The binder covers a patch of the target made mostly of beta strands, with a short helix at one edge. Acidic, basic, aromatic and aliphatic side chains lie close together on this surface. The target is a bacterial SiaC family regulatory phosphoprotein domain-containing protein, and the binder is a nanobody of 126 residues.

Target sequence: MNLFLIESSETTPQIRFDEEAHYLEIIGESYPENTAKFYNPLFDRITQYLATPGGKKLAVDLLLAYFNSSSLKVFMNLFDLLNEAAKKGAAIEVNWYFEAGNDLSQEYGLEFKEDLDALRFSVLQKEG

Starting nanobody: DVQLVESGGGLVQAGGSLRLSCAASGFTVSTAFMYWGRQAPGKGREWVSGIRGVIGATAYASSVKGRFTISRDNAKNTLYLQMNNLKPEDTALYYCVKNDNYGWDGLLNPSEYAYWGQGTQVTVSS

Folding the sequences together gives this model.
Amino acid sequence: MNLFLIESSETTPQIRFDEEAHYLEIIGESYPENTAKFYNPLFDRITQYLATPGGKKLAVDLLLAYFNSSSLKVFMNLFDLLNEAAKKGAAIEVNWYFEAGNDLSQEYGLEFKEDLDALRFSVLQKEG
Amino acid sequence: DVQLVESGGGLVQAGGSLRLSCAASGFTVSTAFMYWGRQAPGKGREWVSGIRGVIGATAYASSVKGRFTISRDNAKNTLYLQMNNLKPEDTALYYCVKNDNYGWDGLLNPSEYAYWGQGTQVTVSS
């Protein structure tokens, strides 16, 4: 079972990366004290995944109620990584979900989308 | 060990409502990718609505959006489909599916594999 799981904390999101299911989910709030220490293991795992034959597809769902500027840079770097993989033919979809009333999250999602030329990136209101 | 049991179908007049249930066992509904499909007599299977992940992200076929609502009750390990303003063209055998593979197009282009229920008949009279 290739499940990479980090449980949420008050300052960090839950991360679920199931490589056999080709699915990455990030949900919660992100303002870790040490952003690189928290996110580097995920980036290492995704980079290794994309280099494998099975790494030609991936679905990514994100629902982030809050995030700080260092986390914003992490998300930009993540989406750039995935955009480069999509340019090489990987079938990747990213769904940036926002809760109703979270205008800031919606606006950041739309800004991410504008800078991505190969990656299938959708900004979606979470319906509940 | 995975089992899916649909219920709640029946005969209803156009404009009416029905609520379908899918009782699941052998896995946890709250983190799974599940969907409702339907098959009208003499027609192929049609994807209706799906829900996936801890987020509970939902999607709907255009033919049912605004009329149908997918939901789940994690305590009862049960998936639901609330169907409002039913039309004769909604007549079909409705079945739930547990998808073993999320896939990159999972919500909008579900696979035909995984575990299936036997289905529950919905008949909408004009």
């Amino acid at each position: 079972m290739n499940l990479f799981l980090i449980e949420s904390s008050e300052t960090t999101p839950q991360i679920r990366f199931d490589e056999e299911a080709h699915y990455l989910e990030i949900i919660g709030e992100s303002y870790p004290e040490n952003t690189a220490k928290f996110y580097n293991p995920l980036f290492d795992r995704i980079t290794q995944y994309l280099a494998t034959p099975g790494g030609k597809k991936l679905a990514v769902d994100l629902l982030l109620a809050y995030f700080n500027s260092s986390s914003l840079k992490v998300f930009m770097n993540l989406f750039d990584l995935l955009n480069e993989a999509a340019k090489k033919g990987a079938a990747i979809e990213v769904n940036w979900y926002f809760e109703a009333g979270n205008d800031l999250s919606q606006e950041y999602g739309l800004e991410f989308k504008e800078d991505l030329d190969a990656l299938r990136f959708s900004v979606l209101q979470k319906e509940g | 060990d995975v089992q899916l049991v649909e219920s709640g179908g029946g005969l209803v007049q156009a404009g009416g409502s029905l609520r379908l249930s899918c009782a699941a066992s052998g896995f946890t509904v709250s983190t799974a990718f599940m969907y409702w499909g339907r098959q009208a007599p003499g027609k192929g299977r049609e994807w209706v609505s799906g829900i996936r992940g801890v987020i509970g992200a939902t999607a709907y076929a255009s033919s049912v959006k605004g009329r149908f609502t997918i939901s789940r009750d994690n305590a009862k390990n049960t998936l639901y489909l609330q169907m409002n303003n039913l039309k004769p063209e909604d007549t079909a055998l409705y079945y739930c599916v547990k998808n073993d593979n999320y896939g990159w197009d999972g919500l909008l282009n579900p696979s035909e594999y995984a575990y299936w229920g036997q289905g529950t008949q919905v008949t909408v009279s004009s």

All structures and binding effects here are inferred by computation, not observed. Residues are numbered sequentially along each chain, not by an antibody scheme. The nanobody reaches the target mainly through its CDR2 and CDR3 loops. Each design is built on the best one so far, called the reference, and compared with it.

What happens when the binder's arginine 52 goes to tyrosine and its tyrosine 102 to methionine? Arg52, in CDR2, rests against the target's Tyr23 and forms salt bridges with its Asp61 and Glu93. Tyr102, in CDR3, lies on the target's Ala21 and Tyr23. The design scores far below the starting reference and has no reliable placement on the target. Losing the salt bridges is a plausible cause, though either mutation could contribute.

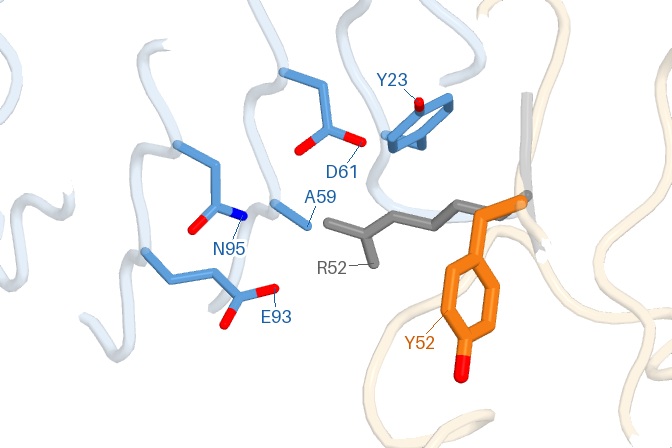
Arginine 52 to tyrosine, overlaid on the earlier pose near the target's Tyr23, Asp61 and Glu93, with the old side chain gray, the new one orange and target residues blue. These views use one predicted model apiece and draw its polar contacts as dashes; the description keeps to bonds found in a majority of the models.

How does the binder respond to alanine 57 to isoleucine with tryptophan 104 to methionine? Ala57, in CDR2, sits against the target's Tyr97, while Trp104, in CDR3, only grazes the target's Lys57 and Glu93. The pair is expected to hurt, and the binding position becomes uncertain. Isoleucine may be too bulky for alanine's spot, or the tryptophan may matter more than its light contacts suggest.

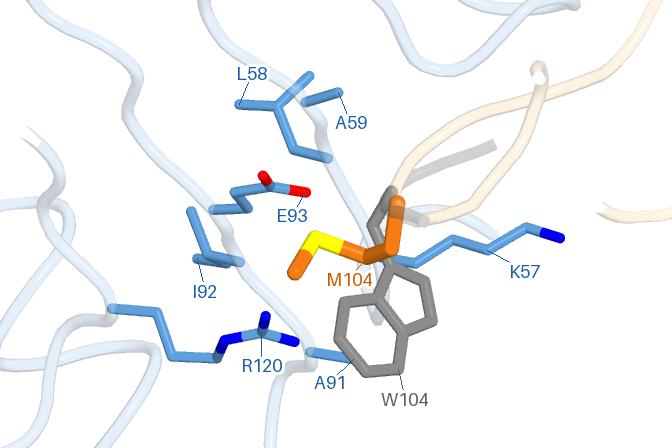
Tryptophan 104 to methionine, with the target's Lys57, Ala59 and Glu93.

What about arginine 52 to asparagine with tryptophan 104 to threonine? These replace the binder's salt-bridging residue and the ring that brushes the target's Lys57 and Glu93. The design scores below the reference, again without a dependable pose. Asparagine is short and neutral, so it cannot reproduce arginine's charge pairing, but its effect is mixed with that of threonine.

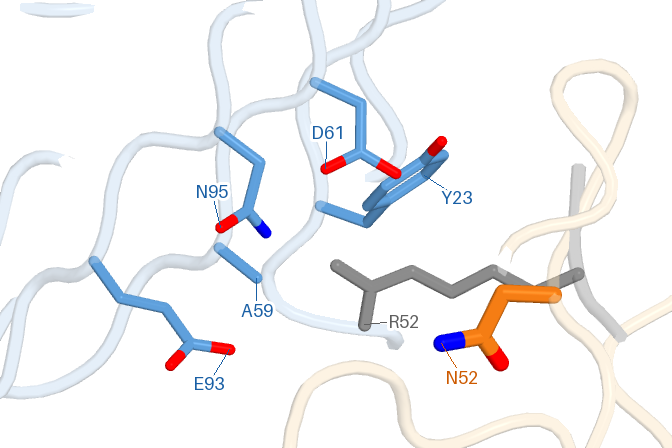
Arginine 52 to asparagine, with the target's Tyr23, Asp61 and Glu93.

What do threonine 58 to leucine and glycine 103 to glutamine do? The binder's Thr58, in CDR2, has only a faint contact with the target's Glu127, and Gly103, in CDR3, makes a backbone-to-backbone hydrogen bond with the target's Ala21. This design scores far above the reference and takes its place, so both mutations carry forward. Leu58 now lies against the target's Glu127 and Gln103 against its Lys57, while the binder's Tyr102 supplies the backbone bond to Ala21. The longer side chains probably cover more surface, though the credit cannot be divided.

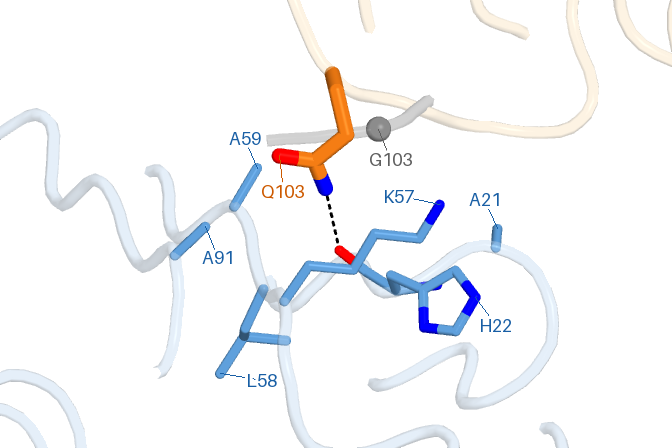
Glycine 103 to glutamine, with the target's Ala21, His22 and Lys57.

Where do isoleucine 55 to alanine and tyrosine 102 to glutamate lead? The binder's Ile55, in CDR2, nestles among the target's Glu25, Asp61, Leu63, Tyr97 and Lys126, with backbone hydrogen bonds to Glu25 and Lys126. Its Tyr102 holds the target's Ala21 and Tyr23. The combination is expected to hurt badly, and no trustworthy pose emerges. Stripping hydrophobic surface from both loops at once is a likely explanation.

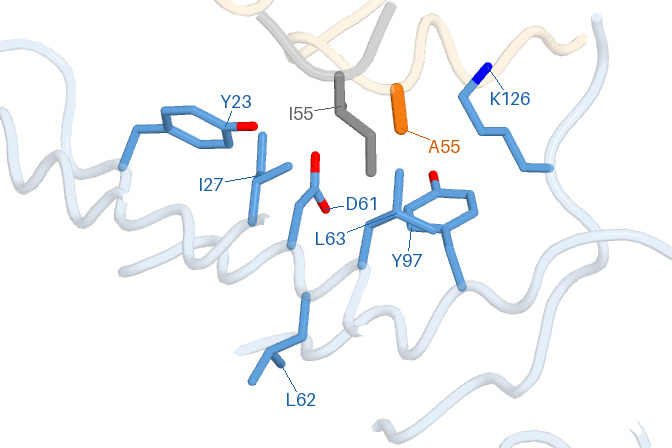
Isoleucine 55 to alanine, with the target's Ile27, Leu63, Tyr97 and Lys126.

What does arginine 52 to tyrosine do alone? The binder's arginine still links the target's Asp61 and Glu93 beside Tyr23. The design scores far below the reference and cannot be placed with confidence. This mutation is therefore enough by itself, presumably because a neutral ring cannot stand in for a positive charge between two carboxylates.

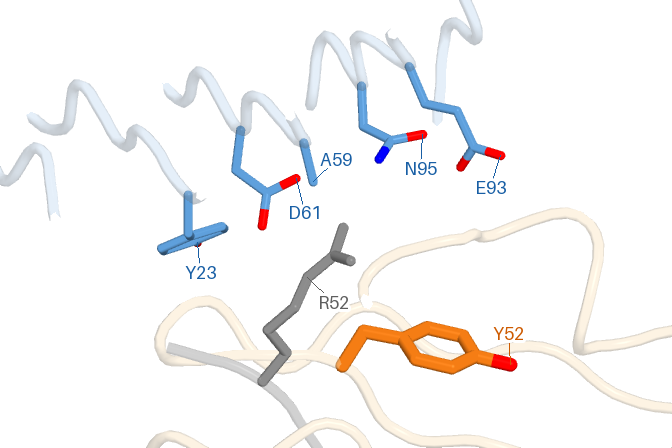
Arginine 52 to tyrosine, with the target's Tyr23, Asp61 and Glu93.

And tyrosine 102 to glutamate alone? The binder's tyrosine lies on the target's Ala21 and Tyr23 and bonds to the Ala21 backbone. The mutation is expected to hurt, although a pose survives. Glu102 merely skims the target's Glu20 and His22. The binder's Phe33, Asn101 and Trp104 pick up contacts with the target's Tyr23, Ala21 and Ala59 respectively, while its Ile55 stops leaning on Lys126. An acid near Glu20 seems a poor substitute for the ring. The milder outcome also suggests that alanine at binder position 55 added to the earlier damage.

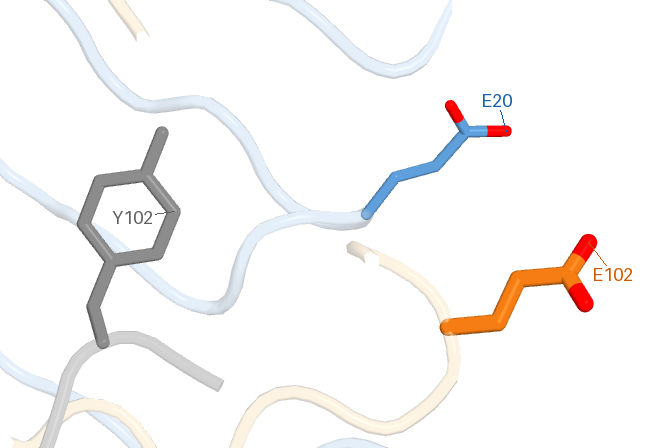
Tyrosine 102 to glutamate near the target's Glu20, with the old binder overlaid on the new pose.

How do threonine 31 to glutamate and valine 54 to histidine fare? The binder's Thr31, in CDR1, touches the target's Arg16. Val54, in CDR2, touches the target's Ile27 and makes a backbone hydrogen bond to its Glu25. The design scores below the reference. Yet Glu31 gains a salt bridge with Arg16, and His54 keeps the backbone bond while adding hydrogen bonds to the target's Gln14 and Glu25. The Ile27 contact disappears, but the contacts do not clearly explain the decline.

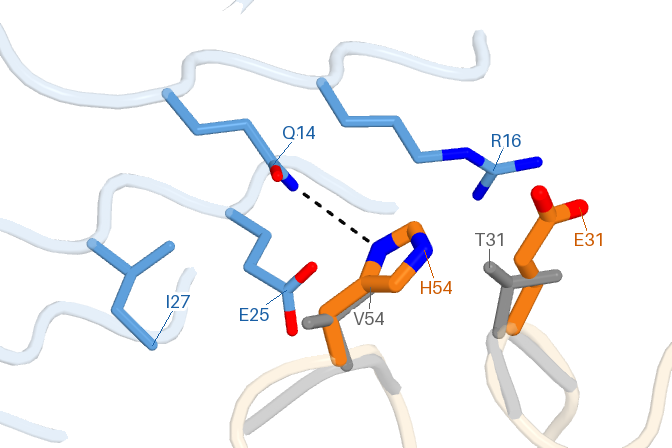
Valine 54 to histidine and threonine 31 to glutamate, with the target's Gln14, Arg16, Glu25 and Ile27.

What if arginine 52 to tyrosine comes with glycine 53 to aspartate? The binder's Gly53 follows the salt-bridging arginine in CDR2 and lightly touches the target's Tyr23 and Glu25. The design scores far below the reference, with its position unresolved. Tyrosine at 52 does that alone, so the aspartate evidently offers no rescue.

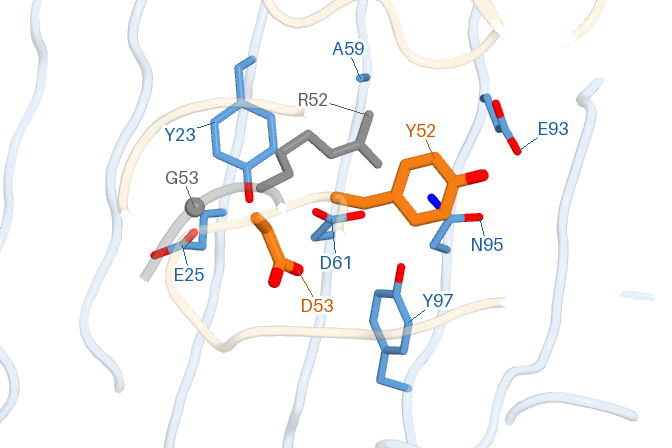
Arginine 52 to tyrosine and glycine 53 to aspartate, with the target's Tyr23, Glu25, Asp61 and Glu93.

What comes of valine 54 to arginine with tryptophan 104 to lysine? The binder's Val54 meets the target's Glu25 and Ile27, and its Trp104 just reaches Glu93. These mutations are expected to hurt. Arg54 keeps both of valine's contacts, touches the target's Gln14 and forms a salt bridge with its Glu7, but Lys104 lands near the target's Arg120. The binder's Tyr102 yields its packing against Ala21 and Tyr23 to Phe33, and its Ile55 no longer rests on Lys126. Charge repulsion and this rearrangement may outweigh the new salt bridge.

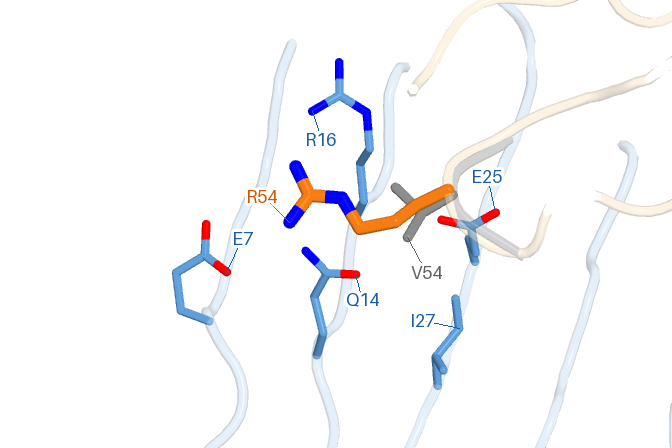
Valine 54 to arginine, with the target's Glu7, Gln14, Glu25 and Ile27.

What is the effect of asparagine 101 to aspartate? This CDR3 residue makes only glancing contact with the target's Ala21 and Lys57. The mutation is expected to help, and the design becomes the reference. Asp101 forms a salt bridge with the target's Lys57. Aspartate has nearly the shape of asparagine, so it likely adds the attraction with little disturbance to the loop.

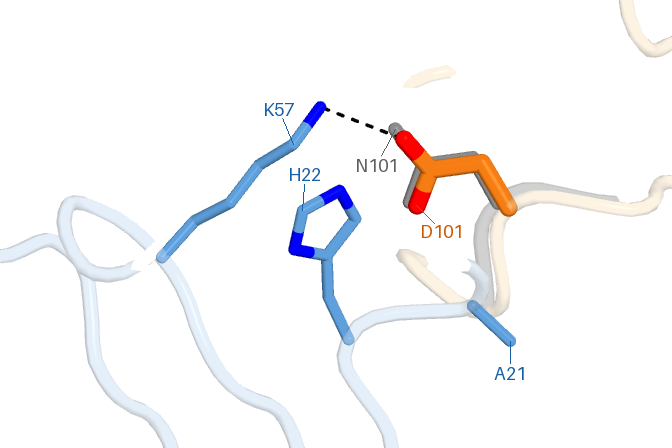
Asparagine 101 to aspartate, with the target's Ala21, His22 and Lys57.

How does arginine 52 to proline play out? The binder's arginine retains its contacts with the target's Tyr23, Asp61 and Glu93. The design scores far below the reference and lacks a credible pose. Like tyrosine and asparagine, proline removes the charge, and it may also distort CDR2.

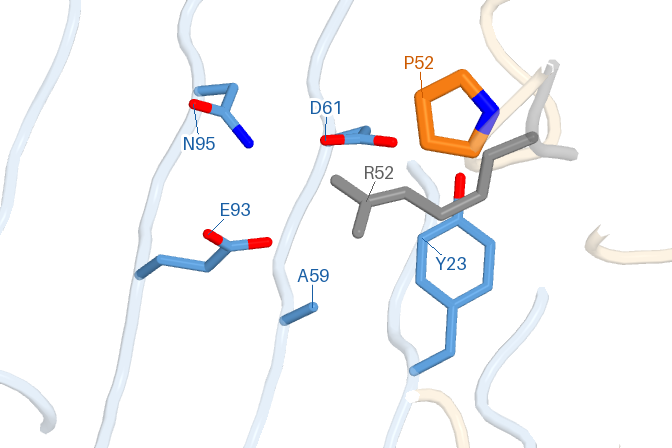
Arginine 52 to proline, overlaid on the earlier pose near the target's Tyr23, Asp61 and Glu93.

What follows from glycine 53 to tyrosine with isoleucine 55 to arginine? The binder's Gly53 skirts the target's Tyr23 and Glu25, and its Ile55 sits among target residues including Ile27, Leu63 and Tyr97. The pair is expected to hurt severely, leaving the placement in doubt. A ring may not fit in place of glycine, and arginine may suit isoleucine's partly hydrophobic niche poorly.

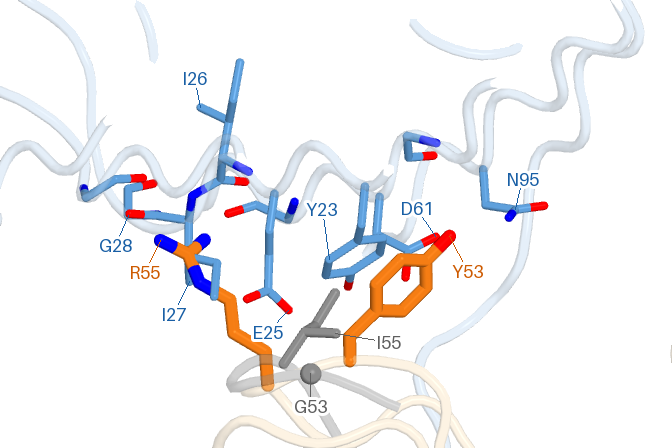
Isoleucine 55 to arginine and glycine 53 to tyrosine, overlaid on the earlier pose near the target's Tyr23, Glu25, Ile27 and Leu63.

What about phenylalanine 33 to tyrosine with glycine 106 to serine? Neither binder residue, the first in CDR1 and the second in CDR3, touches the target consistently. The design scores above the reference and replaces it, keeping both mutations. The new side chains make no stable target contact either, though the binder's Val54 now also rests against the target's Glu25. An indirect effect on loop shape is possible, but the contacts leave the gain largely unexplained.

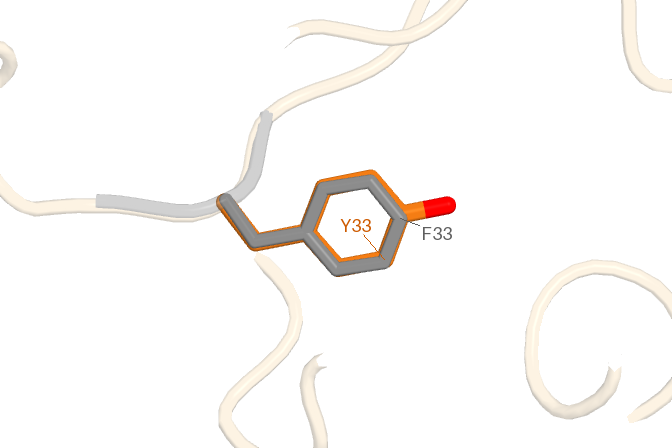
Phenylalanine 33 to tyrosine, with no target residue close enough to be drawn.

How does arginine 52 to tyrosine behave alongside tryptophan 104 to tyrosine? In this reference, the binder's Trp104 hydrogen bonds to the target's Glu93, which shares Arg52 with the target's Asp61. The design scores far below the reference, with no convincing pose. Losing the arginine probably suffices, so little can be learned about tyrosine at 104.

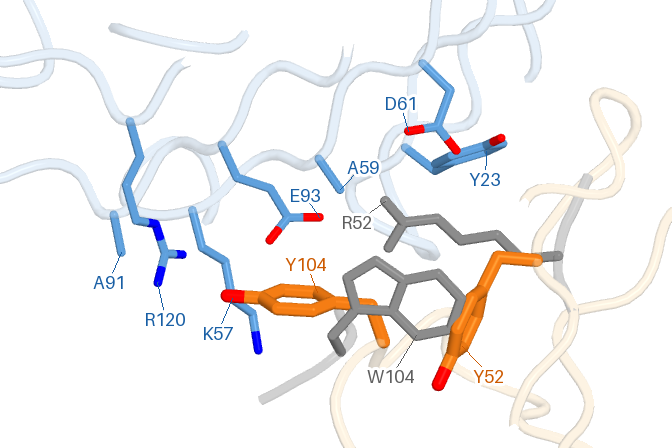
Tryptophan 104 to tyrosine and arginine 52 to tyrosine, overlaid on the earlier pose near the target's Tyr23, Asp61 and Glu93.

What do glycine 53 to asparagine and aspartate 100 to phenylalanine bring? The binder's Gly53 grazes the target's Tyr23 and Glu25, and its Asp100, in CDR3, grazes the target's Glu20 and Ala21. The mutations are expected to hurt greatly, and the binding position is unclear. Such light contacts explain little, though glycine may allow a tight fit or backbone bend that other residues cannot.

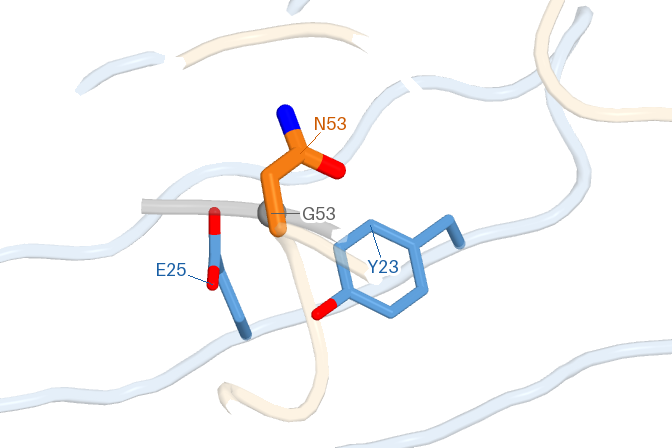
Glycine 53 to asparagine, overlaid on the earlier pose near the target's Tyr23 and Glu25.

What happens with glycine 53 to phenylalanine and isoleucine 55 to tryptophan? The binder's Gly53 lies by the target's Tyr23 and Glu25, and its Ile55 fits against the target's Ile27, Asp61, Leu62, Leu63 and Lys126. The design scores far below the reference and has no reliable pose. Both replacements are hydrophobic, but two large rings may overcrowd this stretch of CDR2.

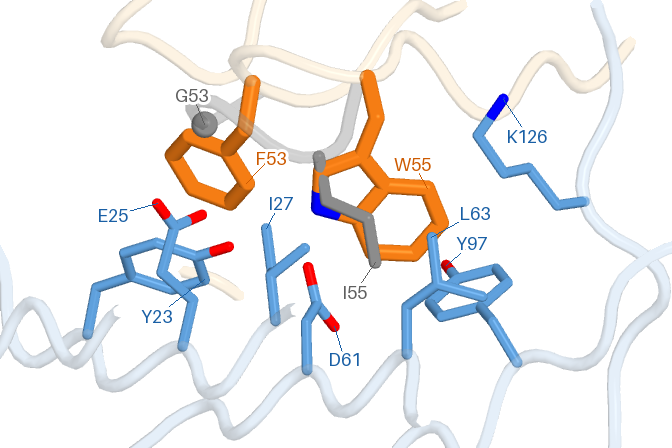
Isoleucine 55 to tryptophan and glycine 53 to phenylalanine, with the target's Tyr23, Glu25, Ile27 and Leu63.

Where do isoleucine 55 to proline and aspartate 105 to threonine leave the binder? Besides filling its niche, Ile55 makes backbone hydrogen bonds to the target's Glu25 and Lys126, while Asp105, in CDR3, has no lasting target contact. The pair is expected to hurt badly, and placement is again uncertain. Proline is the likelier cause, since it lacks a backbone NH and has a different shape, but it is not tested alone.

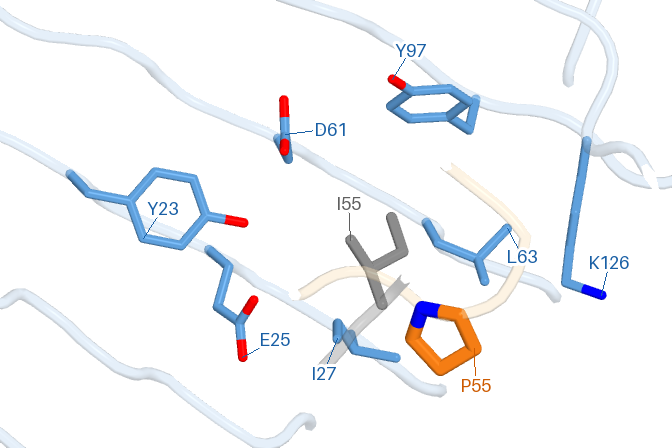
Isoleucine 55 to proline, with the target's Glu25, Ile27, Leu63 and Lys126.

The best design overall carries phenylalanine 33 to tyrosine, threonine 58 to leucine, asparagine 101 to aspartate, glycine 103 to glutamine and glycine 106 to serine. It scores far above the starting nanobody, and its interface is predicted with confidence.

Final nanobody: DVQLVESGGGLVQAGGSLRLSCAASGFTVSTAYMYWGRQAPGKGREWVSGIRGVIGALAYASSVKGRFTISRDNAKNTLYLQMNNLKPEDTALYYCVKNDDYQWDSLLNPSEYAYWGQGTQVTVSS

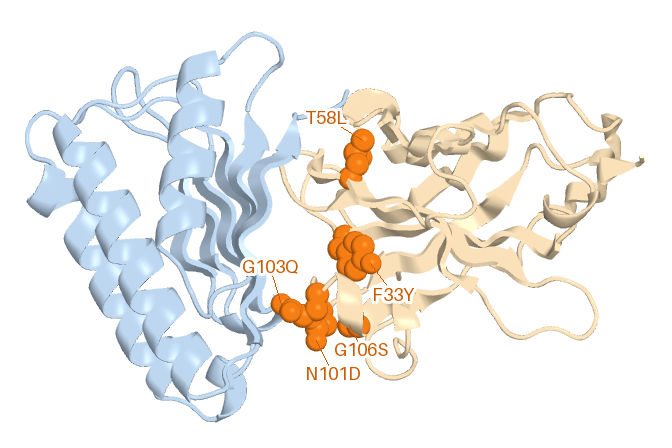
The final complex, with the target pale blue, the binder pale orange and the side chains that differ from the start as orange spheres.

In CDR2, the predictions favor arginine at binder position 52, paired with the target's Asp61 and Glu93. They also favor a small glycine at 53, valine at 54 and a medium, branched hydrophobic residue at 55, where isoleucine meets the target's Ile27 and Leu63. Those three positions are only ever mutated together with another, so the evidence is less direct.

In CDR3, the predictions favor aspartate at 101 for the target's Lys57, and tyrosine at 102 against its Ala21 and Tyr23. Tryptophan at 104, bonded to the target's Glu93, looks worth keeping. Glutamine at 103, which ends up touching the target's Lys57 and bonding to its His22 backbone, is favored jointly with leucine at 58 against its Glu127. Tyrosine at 33 and serine at 106 are likewise favored as a pair.

The predictions argue against removing the binder's charge at 52 or putting an acid at 102 and, more tentatively, against crowding 53, reshaping 55 or placing a positive charge near the target's Arg120. New salt bridges at the rim bring no predicted gain in designs that also give up existing hydrophobic contacts.